Changing a minibinder against a Lactococcus helical hairpin protein

The target, a helical hairpin domain-containing protein from Lactococcus, or possibly one domain of it: MSKKKSIDDLVSALNFLSDNQVTNGEQFELLASKFDDMIAEIKSQLVTAEDKIIQLNLVLKTLSGASSDDEITKSKAKEKLQQMNIDPDTSVDLLEKQAEALVIEKNIIEDKLSEVINDLRLYENIKHTSDKERENDTVRNNEVKR

The starting design, a 72-residue minibinder: MSLKEEFQKALAKARKAAQEAKEKVEKADKDENLSDKEKDKVADEAFEALQNPVLDLMKHFIALRIEQAQNR

Computed backbone of the complex, before any changes:
């Protein structure tokens, strides 16, 4: 699914929920379905971010290790920056700041995503236990009714 | 502030952010001066801007659902 399609679907779902002041379980389940899609896409973006960080660190190592006269190595590093949609004339200092910023941003999103996933597991455990208790009470009540 | 009020506040923030992201992507799609690669970059950046509001909304949604499951 394209990112444009995902954004459009999310806007439609959020507008529907907001306009109707949603309180019923079916409308909450619609939002939960969009969360699964968004979680999958966020995971994909985290993989891409990790790859970008790895590639940028390789470029930095190459540029830091090259002698001033090694124009072939420097030209290959600049070509890699172009492939990454980064200005190849960006200074080493700015590239280091960009790499650091990417790490910080990725870690913040990873931590928030991990918290969401853990909260979902907690919710599912609470719901599963509650569902079992209702099922047991129903069986017990039916045994009492003769 | 109640969990329901916090959820509604998070929903409003996510709605605004999603609408802004949609507008950015639509503007880029209509710009004939942008290459397909540049349009893809705009879409990627627009989606990245949604990560925080959406994750925050998910947290408040789940907290509200946990409260509801425990109070039934």
């Amino acid at each position: 699914m394209s990112k444009k399609k995902s954004i459009d679907d999310l806007v439609s779902a959020l507008n529907f929920l907001s306009d109707n002041q949603v309180t019923n379980g079916e409308q909450f389940e619609l939002l939960a379905s969009k969360f699964d899609d968004m979680i999958a896409e966020i995971k994909s973006q985290l993989v891409t971010a990790e790859d970008k960080i790895i590639q940028l660190n390789l470029v930095l190592k190459t540029l830091s290790g090259a002698s001033s006269d090694d124009e072939i190595t420097k030209s290959k590093a600049k070509e890699k920056l172009q492939q990454m949609n980064i200005d190849p004339d960006t200074s080493v200092d700015l590239l280091e700041k960009q790499a650091e910023a990417l790490v910080i941003e990725k870690n913040i999103i990873e931590d928030k995503l991990s918290e969401v996933i853990n909260d979902l597991r907690l919710y599912e455990n609470i719901k599963h236990t509650s569902d079992k208790e209702r099922e047991n009470d129903t069986v017990r009540n039916n045994e009492v009714k003769r | 502030m109640s969990l329901k009020e916090e959820f509604q506040k998070a929903l409003a923030k996510a709605r605004k952010a999603a609408q802004e992201a949609k507008e950015k992507v639509e503007k880029a799609d209509k710009d004939e001066n942008l290459s397909d690669k540049e349009k893809d970059k705009v879409a990627d950046e627009a989606f990245e801007a949604l990560q925080n509001p959406v994750l925050d909304l998910m947290k408040h949604f789940i907290a509200l659902r946990i409260e509801q499951a425990q109070n039934r």

The binder meets the target with two helices. Its first helix lies along the target's N-terminal helix, from about K4 to S18. Its second runs past target F28, F35, M38 and I42, and along the target stretch from I109 to I126, where hydrophobic and charged side chains mingle.

Every structure and binding outcome here is computed, not measured. Each mutant is made from the running best and compared with it, and its changes are kept only if it takes over that role. Changes are always in the binder, and residues of the target are labelled as such.

Does V54S+Q70E weaken or strengthen association with the target? V54, in the second helix, rests on target M38, and Q70, near the helix's end, on target I126.

Result: Neither, the prediction says. S54 only grazes target L10 and M38, while E70 keeps the contact with target I126. Valine may be too small to contribute much here.

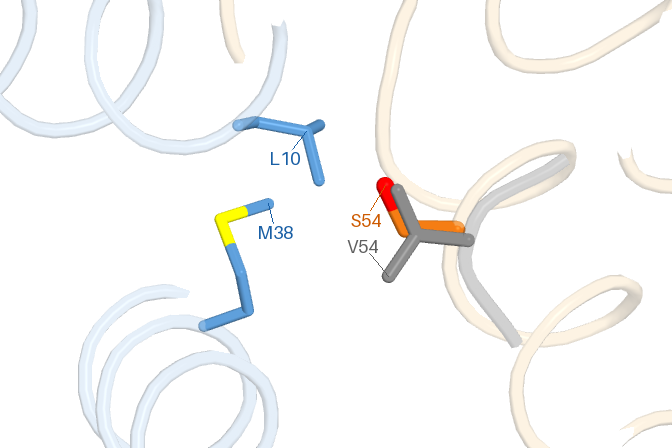
V54S beside target L10 and M38, with the old side chain gray, the new one orange and target residues blue. These views use one predicted model apiece and draw its polar contacts as dashes; a bond that most other predictions lack is treated as absent in the text.

Does L55E+I62L cost us any binding? Midway along the second helix, L55 sits among target I42, I109, K112 and L113. Two turns on, I62 meets target D119 and L120.

Result: Yes, a great deal of predicted binding is lost, and the binder can no longer be placed reliably. Burying a carboxylate among hydrophobic side chains is the likely problem, though I62L could contribute.

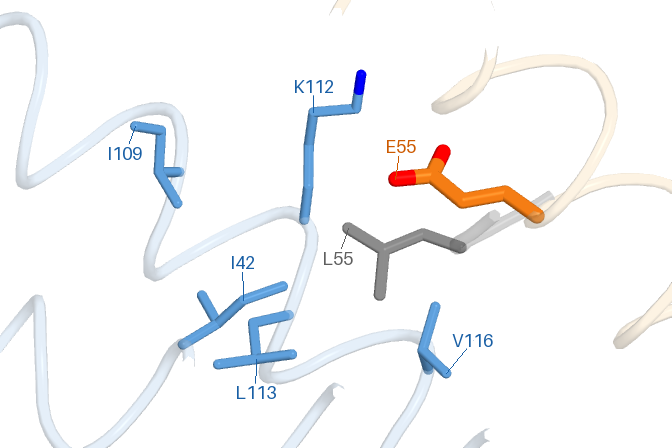
L55E with target I42, I109, K112, L113 and V116.

How does K37L+M58R affect the favourability of binding? K37, early in the second helix, has no lasting partner. M58 lies against target F35, I39 and V116.

Result: It goes down sharply in the model. L37 reaches target N85. R58 forms a salt bridge with target D36 and keeps target F35 and V116, but loses target I39. The bridge probably cannot repay the cost of putting a charge in this greasy spot.

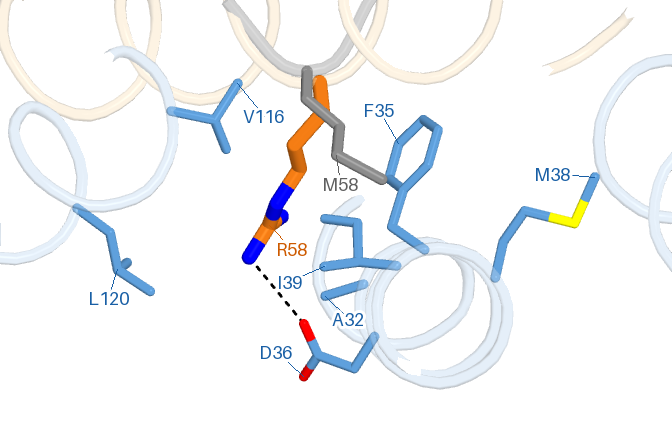
M58R with target F35, D36, I39 and V116.

What affinity change is expected for L55N+L64W? L55 touches target I42, I109, K112 and L113, while L64, late in the second helix, has no consistent contact.

Result: A large predicted decrease, with no dependable bound structure. Even an uncharged polar group seems to suit position 55 poorly, although the bulky tryptophan may share the blame.

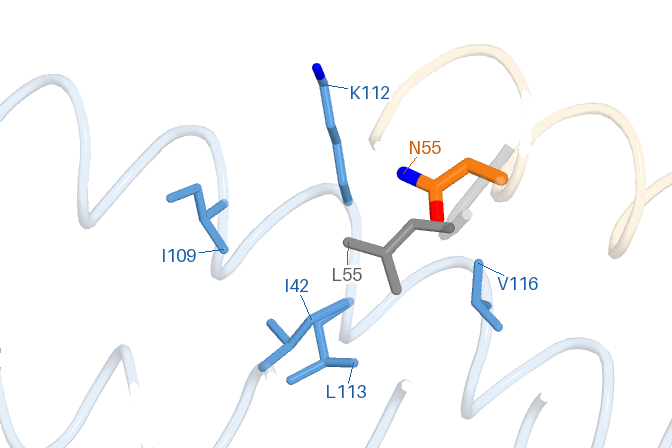
L55N with target I42, I109, K112, L113 and V116.

What would A14L+R15K do to target engagement? In the first helix, A14 just brushes target L14. R15 lies against that leucine too, and hydrogen bonds to target N15 and S18.

Result: Probably no change in predicted engagement. The new leucine settles against target L14, but binder L11 loses contact there, and K15 hydrogen bonds only to target S18. Gains and losses may cancel.

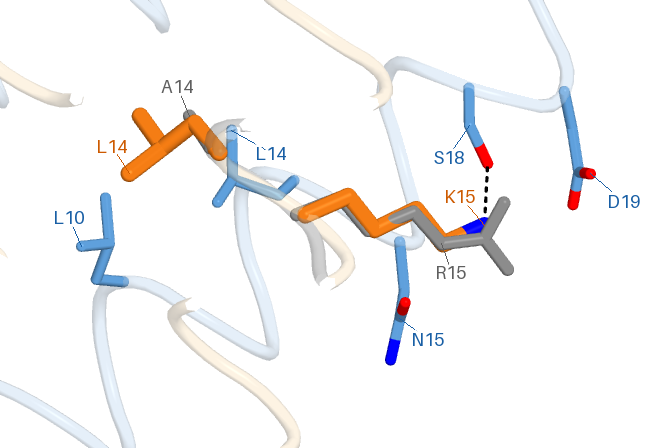
R15K and A14L with target L14, N15 and S18.

Does D29E+A69I weaken or strengthen the association? D29, late in the first helix, touches target K4. A69, late in the second, skims target I126.

Result: It strengthens the predicted association, and this mutant becomes the running best. E29 stays on target K4 and I69 reaches target Y123 and K127, while binder R65 loses its hydrogen bond to that tyrosine. The longer side chains may improve the fit at the edges, but the contacts do not reveal which change matters.

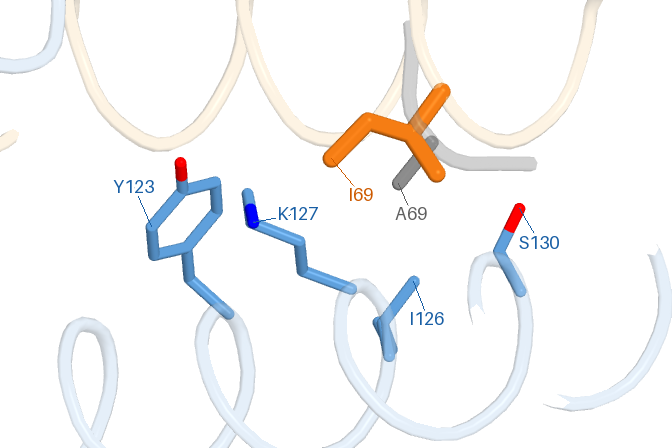
A69I with target Y123, I126 and K127.

Does K41Q+L64I cost any binding? K41, in the second helix, is in slight contact with target N85, and L64 now leans on target F28.

Result: No, predicted binding holds. Both replacements keep the same partners, suggesting that neither the charge at 41 nor the exact shape at 64 matters much.

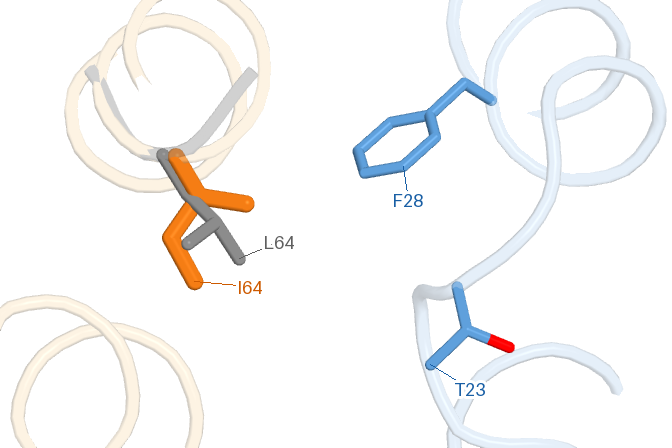
L64I with target T23 and F28.

How is the favourability of binding affected by K41N+D56E? K41 grazes target N85, and D56, in the middle of the second helix, forms a salt bridge with target K112.

Result: It is essentially unaffected in the model. N41 sits closer against target N85, and E56 preserves the bridge. A flexible lysine can presumably meet an acid of either length.

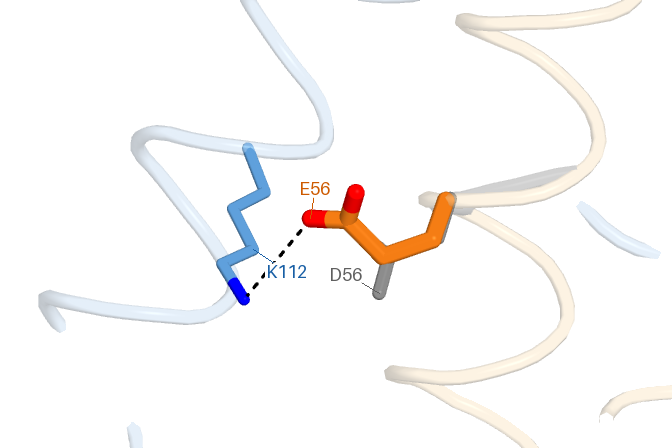
D56E with target K112.

What affinity change should we expect from F47H+Q70G? F47, in the second helix, nestles among target K3, I7, M38, E41 and Q45. Q70 is now only marginally in touch with target I126.

Result: None to speak of is predicted. H47 gives up target M38 but hydrogen bonds to target E41 and Q45, while G70 has no lasting contact. This partly polar pocket seems to accept hydrogen bonds in exchange for hydrophobic contact.

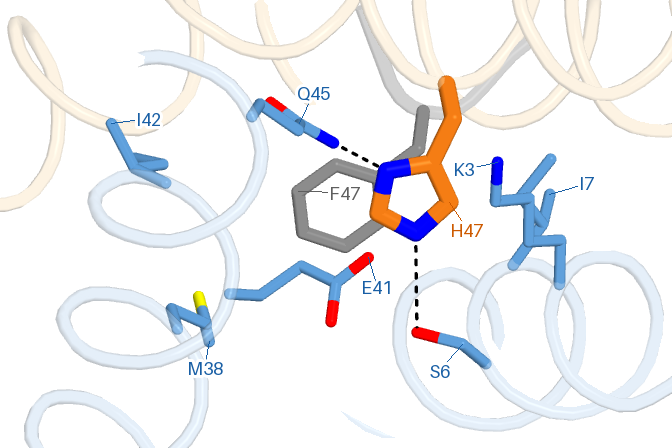
F47H with target K3, I7, M38, E41 and Q45.

What would K22E+L64I mean for target engagement? K22, in the first helix, lies against target V11, and L64 against target F28.

Result: Probably no change, going by the model. Both contacts survive, though E22 brings a negative charge near target D8. Water may screen that repulsion.

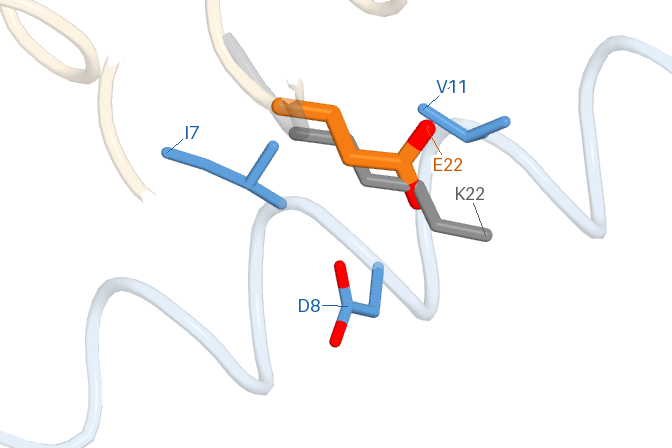
K22E with target I7, D8 and V11.

Is the association weaker or stronger with K59Y+Q68W? Both sit in the second helix. K59 forms a salt bridge with target E115 and touches target V116, while Q68 brushes target F28.

Result: Neither, as predicted. Y59 makes only glancing contact with target V116 and D119, and W68 finds no regular partner. The lost bridge may be dispensable, or offset by a new one between binder R65 and target E29.

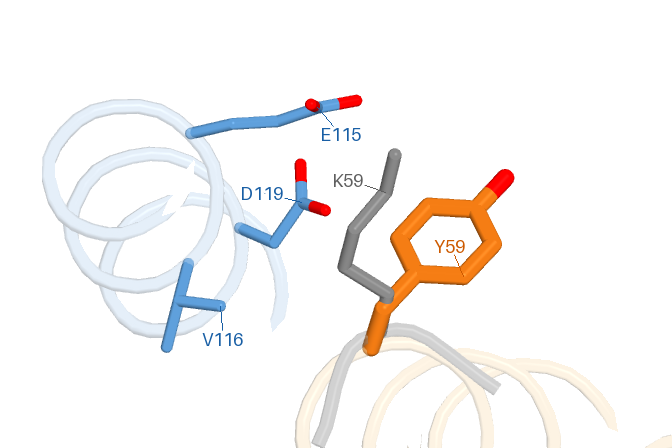
K59Y with target E115, V116 and D119.

Do we give up any binding with D56K+F61R? D56 pairs with target K112. F61, further along the second helix, fits against target F28, L31, A32 and F35.

Result: Yes, predicted binding is lost. K56 puts a positive charge beside target K112, and R61 retains only the target's two phenylalanines. Repulsion at one site, a charge in a hydrophobic patch at the other, or both could be responsible.

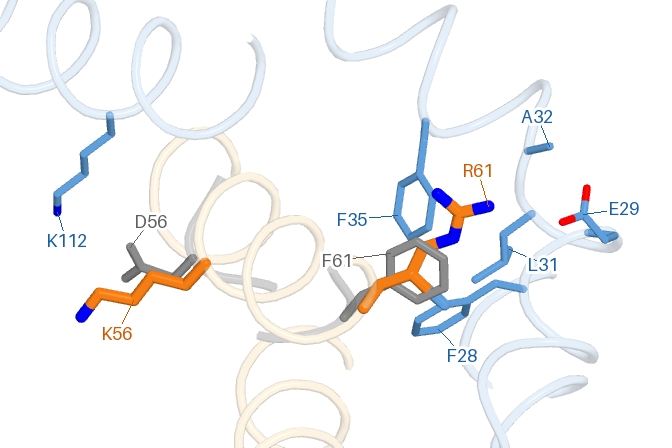
F61R and D56K with target F28, L31, F35 and K112.

How does the favourability of binding respond to E29L+F61L? Binder E29 rests on target K4, and F61 on target F28, L31, A32 and F35.

Result: It stays about level in the model. L29 touches target M1 and K4, so an acid seems unnecessary there. L61 covers much the same patch as before, trading target A32 for T23, which suggests that the ring is optional.

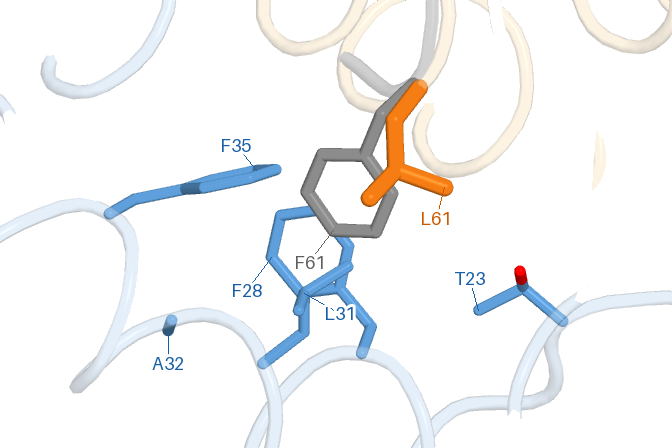
F61L with target T23, F28, L31 and F35.

What is the expected affinity change for N52L+L57F? Both are central in the second helix. N52 hydrogen bonds to target K112, and L57 now only skims target L14 and F35.

Result: A predicted increase, giving a new running best. L52 lies against target I108, I109 and K112, and F57 reaches target L14, L17 and F35. Covering more hydrophobic surface plausibly outweighs the lost hydrogen bonds, including binder Q51's to target Q45, though the credit cannot be divided between the changes.

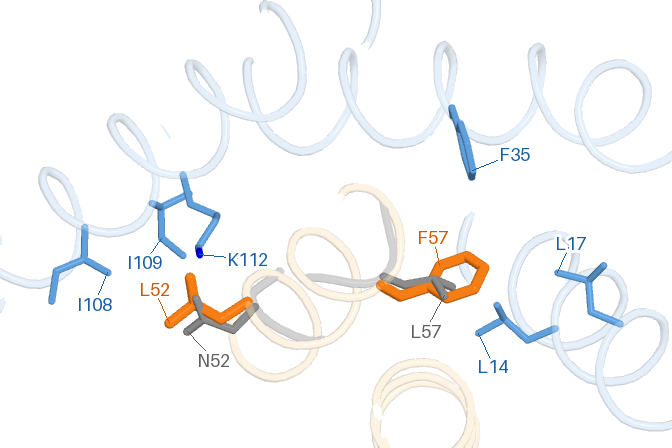
N52L and L57F with target L14, L17, F35, I108, I109 and K112.

What would you predict for engagement with Q19H+F61S? Q19, in the first helix, grazes target V11. F61 now touches target L17, T23, F28, L31 and F35.

Result: Probably no change in modelled engagement. H19 is just as peripheral, and S61 keeps only target F35. Binder F57 picks up target L31, which may help explain why so large a side chain can be spared.

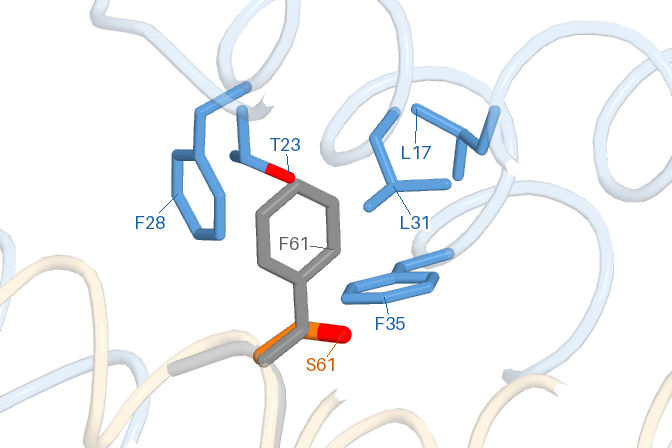
F61S with target L17, T23, F28, L31 and F35.

Does V54F+F61M weaken or strengthen the association? V54 now touches only target L10, while F61 spans target L17, T23, F28, L31 and F35.

Result: It strengthens the predicted association and becomes the running best. F54 reaches target L10, F35, M38, I39 and I42, and M61 keeps target L17, F28 and F35. The new ring probably fills space that valine and serine leave empty, though methionine may help too.

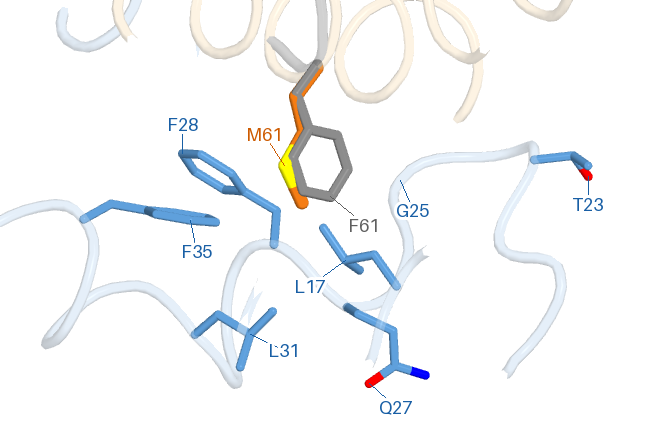
F61M with target L17, F28, L31 and F35.

Is there a binding cost to L50Y+L52V? L50, in the second helix, contacts target L10 and M38, and L52 covers target I108, I109 and K112.

Result: Yes, predicted binding falls. V52 keeps only target K112, apparently too short to reach the isoleucines. Y50 adds target I7, but binder F47 loses that contact and binder F54 loses target I39, so crowding may also play a part.

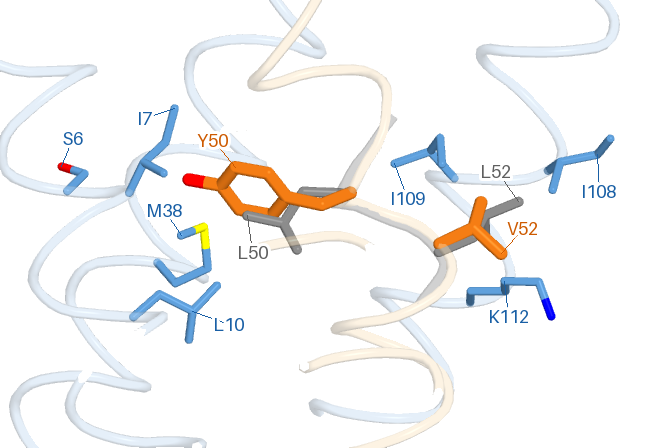
L50Y and L52V with target I7, L10, M38, I108, I109 and K112.

How is the favourability of binding affected by A43Q+I69D? A43, in the second helix, brushes target K3, and I69 lies on target Y123 and K127.

Result: It is about the same in the model. Q43 stays marginal. D69 keeps only target Y123, and binder R65 regains its hydrogen bond to that tyrosine, perhaps compensating. Position 69 does not appear to need a hydrophobic residue.

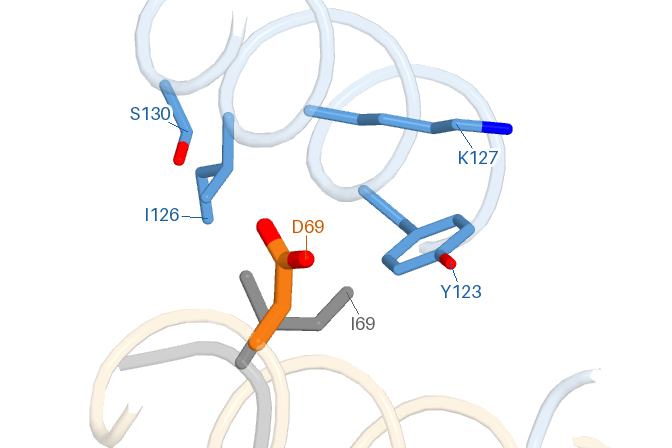
I69D with target Y123, I126 and K127.

The best design overall carries D29E+N52L+V54F+L57F+F61M+A69I. It is predicted to bind far better than the start, with a confidently modelled interface.

Its sequence: MSLKEEFQKALAKARKAAQEAKEKVEKAEKDENLSDKEKDKVADEAFEALQLPFLDFMKHMIALRIEQIQNR

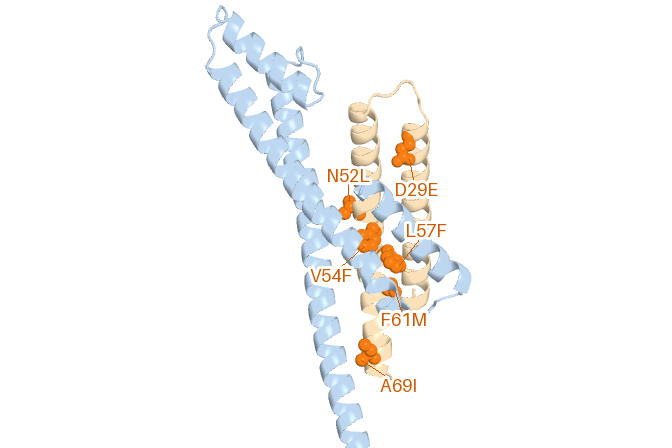
The whole final complex, with the target pale blue, the binder pale orange and the side chains that differ from the start as orange spheres.

What does this target want? The predictions favor a hydrophobic core in the middle of the binder's second helix. That means a leucine at 52 long enough to reach target I108 and I109, a phenylalanine at 54 among target L10, F35, M38, I39 and I42, and another at 57 against target L14, L17 and F35. They also favor keeping L55 on target I42 and L113, and M58 on target F35 and V116. Every change came paired with another, so these individual roles are inferences.

Around that core, the predictions allow more freedom. Position 47 takes phenylalanine or histidine, and 61 takes phenylalanine, leucine, methionine or even serine. Positions 22, 29, 41, 59, 69 and 70 accept quite different side chains, and extra hydrogen bonds or salt bridges do not by themselves improve predicted binding.

Above all, the predictions favor avoiding polar or charged residues at 55 and arginine at 58. They also argue against combining lysine at 56 with arginine at 61, or tyrosine at 50 with valine at 52.